An arginine projects from the N-terminal helix of a cytidine deaminase from Chloroflexota, at one end of a site that continues along the helix and onto the neighbouring strands. The binder is a nanobody. Nothing here rests on measurement: every structure and every effect on binding is a prediction.

Target sequence: MVQPNVIDERKLNALKVLASQSAQNAYAPYSRYKVGAAVLVEDGRIYGGCNIENAAYPSGICAERVAIFKAVEAGHRKIIALAVSTANGGSPCGACRQVMREFLDDDTPIFILNGVGELVEEMKFSDLLPRSFGPEDLQISA

Starting nanobody, numbered sequentially along the chain: QVQLVETGGGLVQPGGSLRLSCTASGFTGDIFYMTWYRQAPGKQRELVAVIFTEYDQINYTDSVRGRFTISRDNTKNMVYLQMNSLKPEDTAVYYCNVDKPDSWGQGTQVTVSS

Predicted starting complex, target first:
Amino acid sequence: MVQPNVIDERKLNALKVLASQSAQNAYAPYSRYKVGAAVLVEDGRIYGGCNIENAAYPSGICAERVAIFKAVEAGHRKIIALAVSTANGGSPCGACRQVMREFLDDDTPIFILNGVGELVEEMKFSDLLPRSFGPEDLQISA
Amino acid sequence: QVQLVETGGGLVQPGGSLRLSCTASGFTGDIFYMTWYRQAPGKQRELVAVIFTEYDQINYTDSVRGRFTISRDNTKNMVYLQMNSLKPEDTAVYYCNVDKPDSWGQGTQVTVSS
């Protein structure tokens, strides 16, 4: 019997704690706006990330992408939950949403946290980027 | 029932050291993370350090980084906080937590003063 994608509450708590703690590692000298993120992969491991600003602003990288890239570099290809922590509960930027599309399914839960780690909003990834371009659009039948 | 017992607090001069211990009991199954929090009088409880058990990934709040070290003993369900270079600002009740953020022990008082 296949169980639905119910994530253990203790793992969700660990994910949220890592997202909030990762914000403390942010390199944000220009905005002073610390963002943390964490991703949960299928085998239960979690990876954190923080925003890393650059004096040439377009060269900066968001916390969500740092967390995703660490998980991918560690060999994982599927992310089953993501949390992001900001002082004001802000939503992921558009570039981060497209990067998420590569590794998250439409029903993957997204947790938005405030600066003290409290849940502001829970949504599914498809709420952030509906009808998006993804890997399926590049597959060509033989 | 989860039980958390913190020990090792005390009065210490600025620049001194203390080692806190936490024993967690009443768990069944795996433990995913262990934390230390602190609460100074009139302030909210704040996270100090966390260790995630699967890869021993460790995070600290900025005010303690380089001075405090979290560690654990896999065989005894214990978590430790080695506190060096203590400052008056570190004065607080210290609490551990394991997987369940709504379960708290009595805490252990750390007082840093001349």

That arginine is R10. In the starting model it forms a salt bridge with the binder's D99, in CDR3, and a backbone hydrogen bond with D30, in CDR1. The binder's F32 and Y33 lie along the helix, while F52 in CDR2 covers the target's A14, V17, L18 and I46. All substitutions are in the binder, and each design is built on and compared with the reference, the best design so far.

Relative to the starting reference, Y to W at position 33 with F to Y at position 52 is predicted to bind far worse. Y33 rests on the target's N13, A14 and V17, and F52 on an aliphatic patch, but the variant has no reliable pose. A bulkier ring may crowd the helix, or a hydroxyl may be awkward to bury.

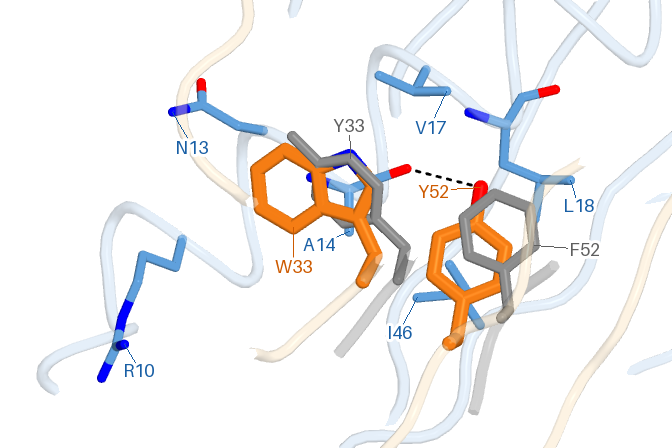
Y to W at 33 and F to Y at 52 near target A14, V17 and L18, with old side chains gray, new ones orange and target residues blue. In every panel, a dashed line is a polar contact in that particular model; the discussion ignores those that don't recur across predictions.

The binder bearing V to F at position 50 and E to S at position 54 is expected to hold the target about as well as the reference. In CDR2, F50 keeps valine's contacts with the target's V17 and Q21 and adds L18. S54 gives up glutamate's contact with R45 and only grazes I46. Gains and losses may cancel, and neither substitution is kept.

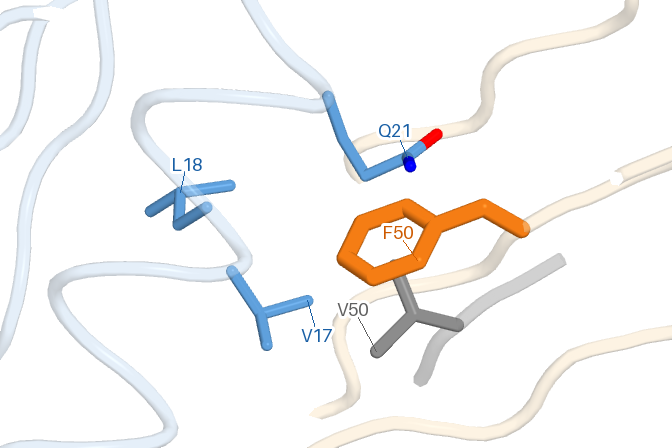
V to F at 50, with target V17, L18 and Q21.

The computed outcome of F to Y at position 32, Y to E at position 55 and D to E at position 99 is an improvement. Y32 still lies on the target's R10 and K11, and adds a hydrogen bond to D8. The longer E99 preserves the salt bridge to R10, while E55 in CDR2 trades R45 for the target's Y47. The credit cannot be divided, and all three enter the reference.

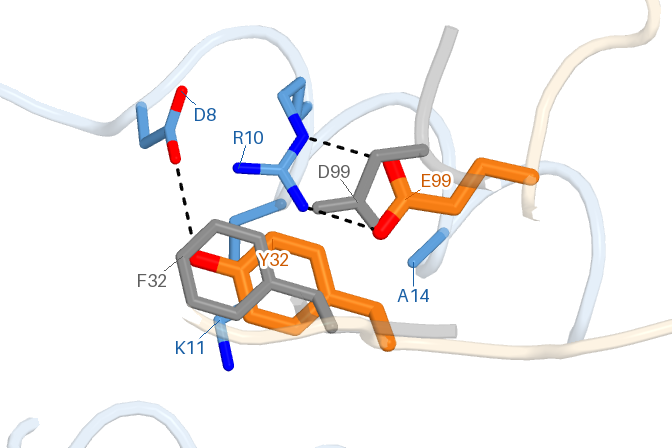
F to Y at 32 and D to E at 99, with target D8, R10 and K11.

In silico, F to Y at position 52 with Q to M at position 57 should lower affinity sharply. Both original CDR2 residues touch the target's L18, and F52 also touches V17. The variant cannot be placed with confidence. Y52 recurs from an earlier loss, which casts suspicion on a hydroxyl in this greasy patch without clearing methionine.

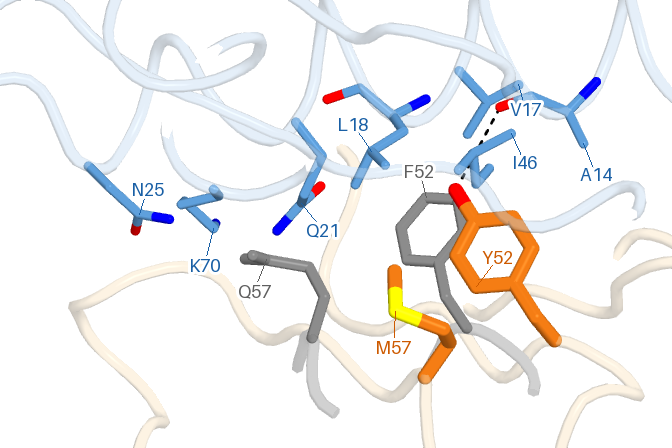
F to Y at 52 and Q to M at 57, with target V17, L18 and Q21.

With E to Y at position 55 and N to Q at position 59, the binder is expected to bind less tightly. Y55 leaves the target's Y47 to lie against R45 and hydrogen bond to it. In CDR2, N59 only brushes Q21 and N25, whereas Q59 meets L18 and Q21 and hydrogen bonds to N25. The binder's Q57 loses L18, but these otherwise attractive contacts do not explain the loss.

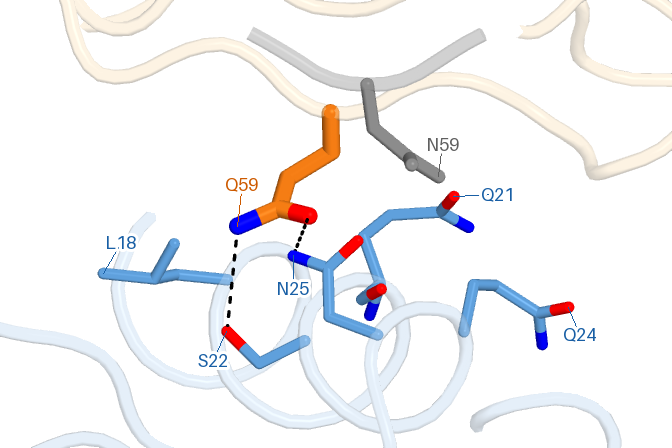
N to Q at 59, with target L18, Q21 and N25.

Relative to the reference, the combination of Y to H at position 32, Y to L at position 33 and E to Y at position 55 is predicted to bind much more weakly. No dependable pose emerges. In the reference, Y32 and Y33 cover the helix and hydrogen bond to the target's D8 and N13, while E55 touches Y47. Smaller CDR1 side chains may leave the helix poorly covered.

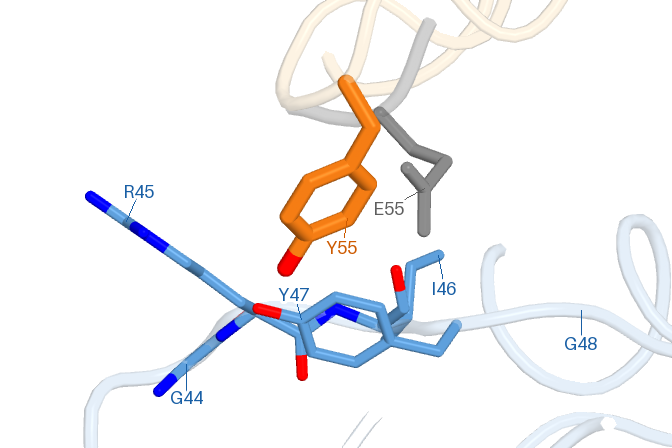
E to Y at 55 near target R45 and Y47, with the variant laid onto the earlier design's pose.

The binder bearing Y to H at position 32 and E to Q at position 99 is modelled to hold the target far less well, with no trustworthy pose. Both original residues engage the target's R10, Y32 with its ring and E99 with its charge. Histidine offers less surface and neutral glutamine cannot form a salt bridge, so this end of the site plausibly suffers twice.

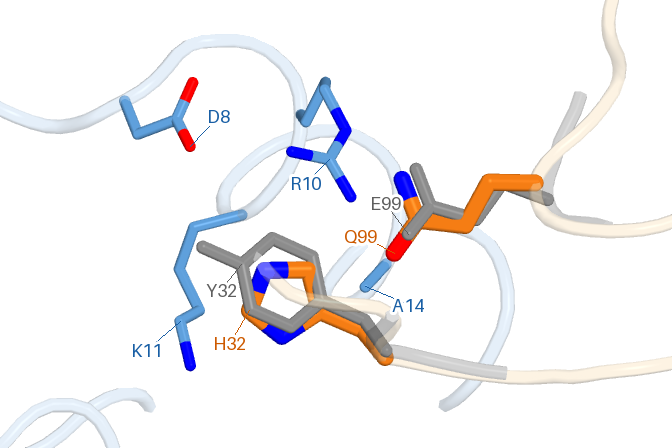
Y to H at 32 and E to Q at 99 near target D8 and R10, with the variant laid onto the earlier design's pose.

For Y to F at position 33 with E to Y at position 55, the predicted outcome is a gain. F33 gives up the hydrogen bond to the target's N13 but lies against N13, A14 and V17, and Y55 moves from Y47 to R45. The pose shifts: the binder's L47 and V50 reach V17, V48 makes a backbone hydrogen bond to Q21, and Y32 lets go of D8. A plain phenyl ring may sit better on this largely nonpolar stretch. Both substitutions join the reference.

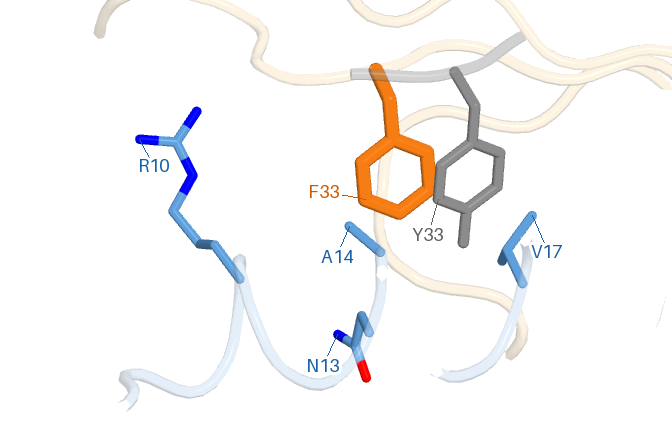
Y to F at 33, with target N13, A14 and V17.

In silico, F to Y at position 33 with Y to L at position 55 should reduce affinity. Y33 recovers its hydrogen bond to the target's N13, L55 touches Y47 instead of R45, and the pose shifts again. The binder's Y32 regains D8, but the contacts just acquired by L47, V48 and V50 disappear. The recovered hydrogen bonds seem worth less than the seating that comes with F33 and Y55.

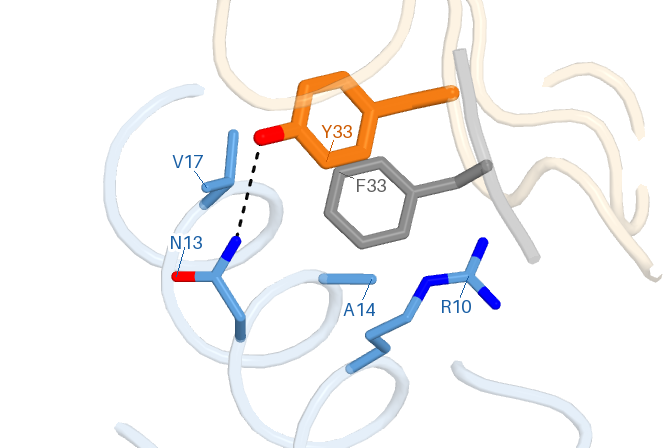
F to Y at 33, with target N13, A14 and V17.

With F to W at position 27 and N to Y at position 59, the binder is expected to bind much more tightly. In CDR1, F27 has no steady contact and W27 only skims the target's R10. N59 touches L18 and Q21; Y59 keeps L18 and hydrogen bonds to the backbone of I46, tying helix to strand. The binder's Y60 also gains a backbone hydrogen bond to Q21. Tyrosine looks the likelier contributor, though it is not isolated, and both are carried forward.

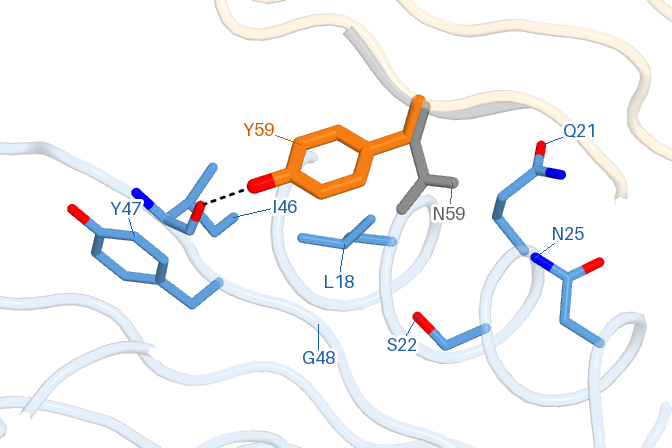
N to Y at 59, with target L18, Q21 and I46.

Relative to this reference, a design with D to P at position 30, Y to K at position 55 and E to Y at position 99 is predicted to bind far worse. P30 loses the backbone hydrogen bond to the target's R10, and Y99 touches R10 without a salt bridge. K55 abandons R45 and the backbone of D43, hardly reaching Y47, perhaps because lysine and arginine repel. The pose moves, and the binder's L47 loses S20 and Q24.

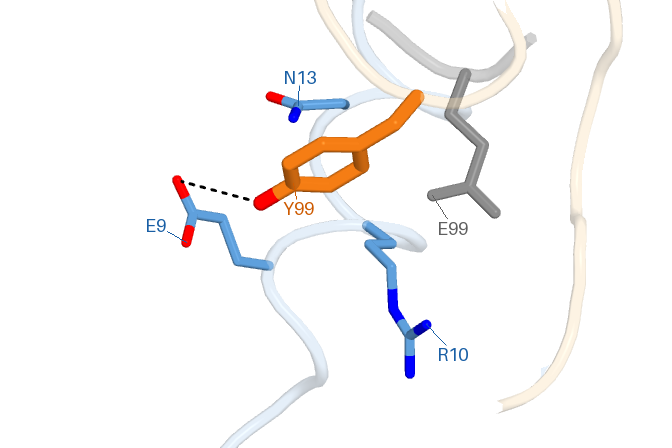
E to Y at 99, with target E9, R10 and N13.

The binder bearing Y to D at position 32 and Q to Y at position 57 is computed to grip the target much more weakly. D32 forms a salt bridge with the target's K11 but no longer covers R10. Y57 touches L18, giving up glutamine's contacts with R45 and I46, including a hydrogen bond to the I46 backbone. The pose shifts, and the new ion pair apparently cannot repay these losses.

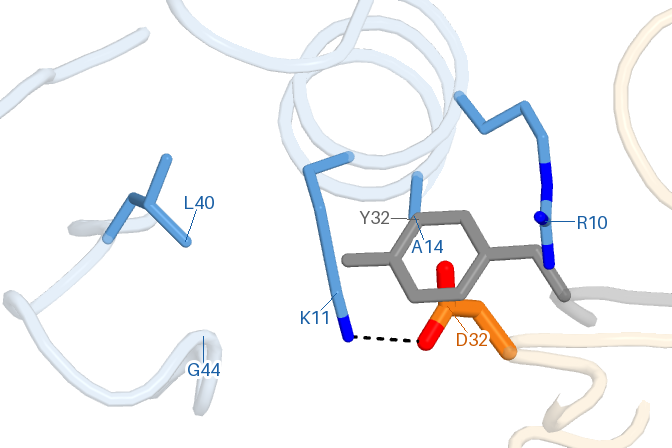
Y to D at 32, with target R10, K11 and A14.

The modelled outcome of F to Y at position 52, Y to I at position 55 and Y to R at position 59 is a large loss, with no credible pose. All three original rings face the target's strand region: F52 touches I46, Y55 lies on R45 and Y59 bonds to the I46 backbone. Disturbing them together may undo the hold of CDR2.

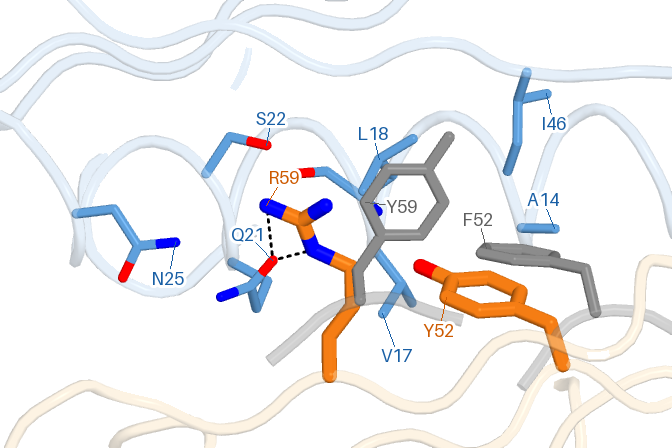
F to Y at 52 and Y to R at 59, with target A14, L18 and I46.

In silico, E to Q at position 54 with K to R at position 100 should cut affinity heavily. E54 is peripheral, whereas Q54 meets the target's R45 and I46 and hydrogen bonds to the I46 backbone. In CDR3, however, K100 has a salt bridge to E9, and R100 makes no steady contact despite its matching charge. The pose shifts, and the binder's L47 loses S20 and Q24. A local gain may cost the overall fit.

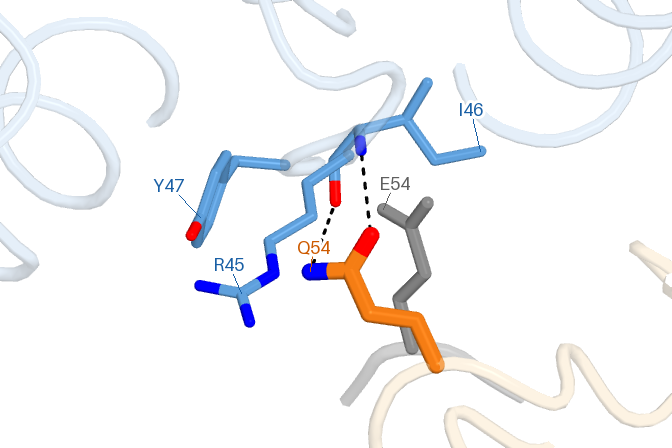
E to Q at 54 near target R45 and I46, with the old binder laid onto the new pose.

With Y to F at position 32 and Y to N at position 59, the binder is expected to bind far less tightly. F32 matches tyrosine's contacts with the target's R10, K11 and A14. N59 touches L18 and Q21 but loses the bond to the I46 backbone, and the binder's Y60 loses its bond to Q21. Since W27 is still present, this strengthens the case for Y59, although the hydroxyl at 32 could also matter.

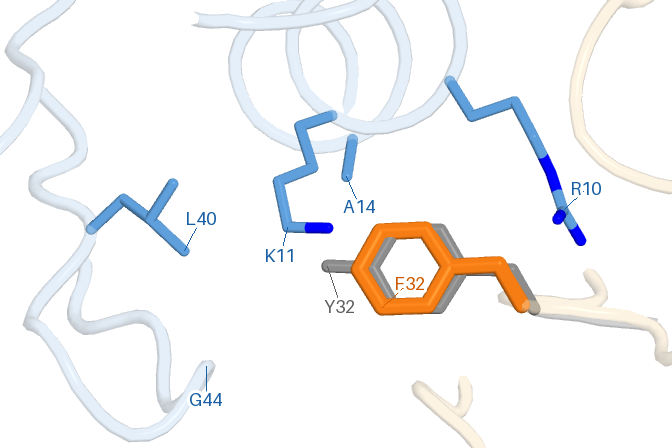
Y to F at 32, with target R10, K11 and A14.

Relative to the reference, V to G at position 50 with E to Q at position 99 is predicted to bind far more weakly, and its pose is uncertain. Glycine removes the side chain resting on the target's V17, and glutamine removes the charge paired with R10. Either could account for the result.

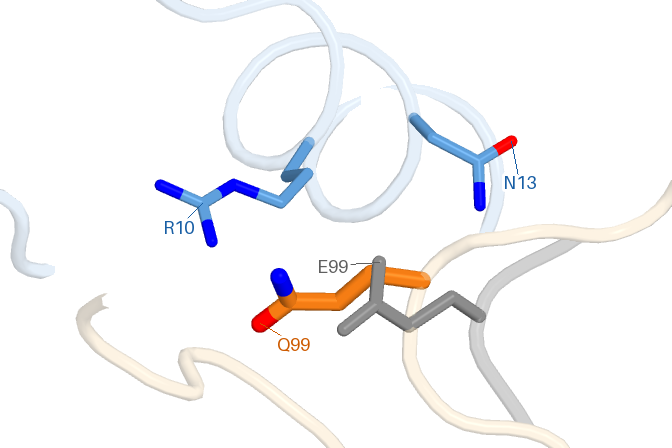
E to Q at 99, with target R10 and N13.

The binder bearing F to S at position 52 and E to S at position 54 is expected to hold on much less well, and finds no convincing pose. E54 scarcely touches the target's K11 and G44, and S54 appeared earlier in a neutral design. The likelier cause is S52, too small and polar to replace a ring between A14 and I46.

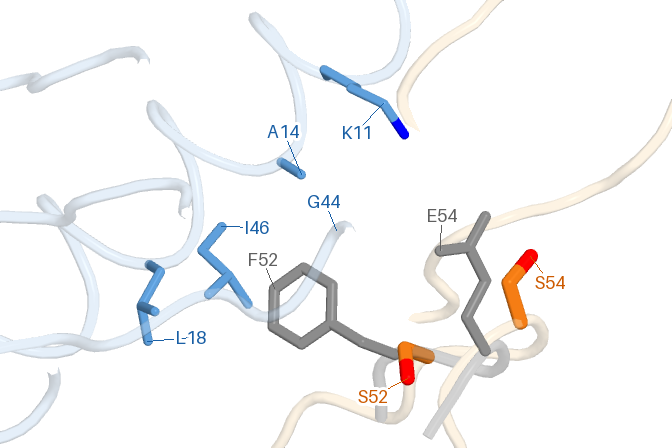
F to S at 52 and E to S at 54 near target A14 and I46, with the variant laid onto the earlier design's pose.

For Y to H at position 32 with F to L at position 33, the computed outcome is a severe loss, without a reliable pose. The original rings together cover the target's R10, K11, N13, A14 and V17. Leucine stays hydrophobic and histidine aromatic, but the pair probably supplies too little flat surface.

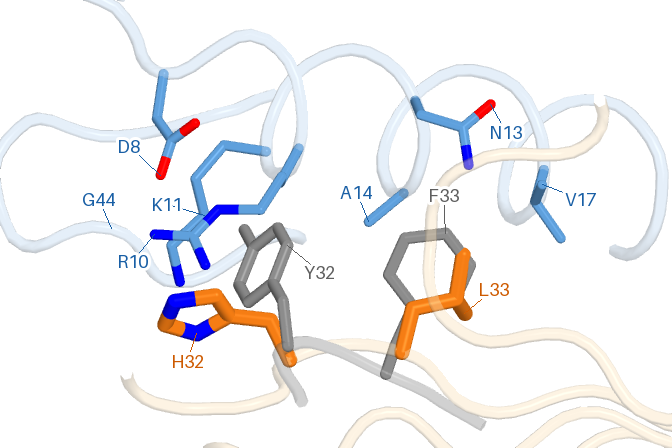
Y to H at 32 and F to L at 33, with target R10, K11, A14 and V17.

The best design is therefore the reference carrying W27, Y32, F33, Y59 and E99, with position 55 back at its original tyrosine. It has a confidently modelled interface and is predicted to bind far better than the start.

Final sequence: QVQLVETGGGLVQPGGSLRLSCTASGWTGDIYFMTWYRQAPGKQRELVAVIFTEYDQIYYTDSVRGRFTISRDNTKNMVYLQMNSLKPEDTAVYYCNVEKPDSWGQGTQVTVSS

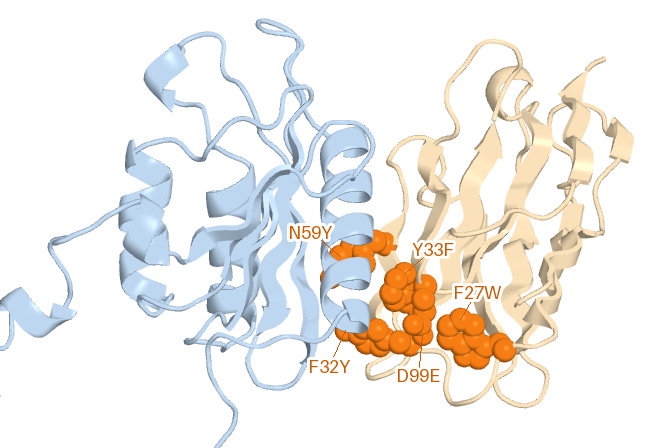
The final complex, target pale blue and binder pale orange, with side chains that differ from the start as orange spheres.

The predictions favor a binder that covers the helix with aromatic rings and also holds the adjacent strand, though paired substitutions leave individual contributions uncertain. At the charged end, they favor an acid at binder position 99 for the target's R10, lysine at 100 for E9, and D30 with its backbone bond to R10. Along the helix they favor tyrosine at 32, phenylalanine at 33 and 52, and a hydrophobic side chain at 50 for V17. On the strand, Y55 lies against R45, while Q57 and Y59 hydrogen bond to the I46 backbone. The binder's framework, through L47 and residues 60 to 62, secures the helix from S20 to N25.

The predictions disfavor designs that shrink the rings at 32 and 33, put tyrosine or serine at 52, remove the charge at 99 or replace Y59. An extra hydrogen bond or salt bridge is a poor guide when it comes with a shift that pulls the framework off the helix.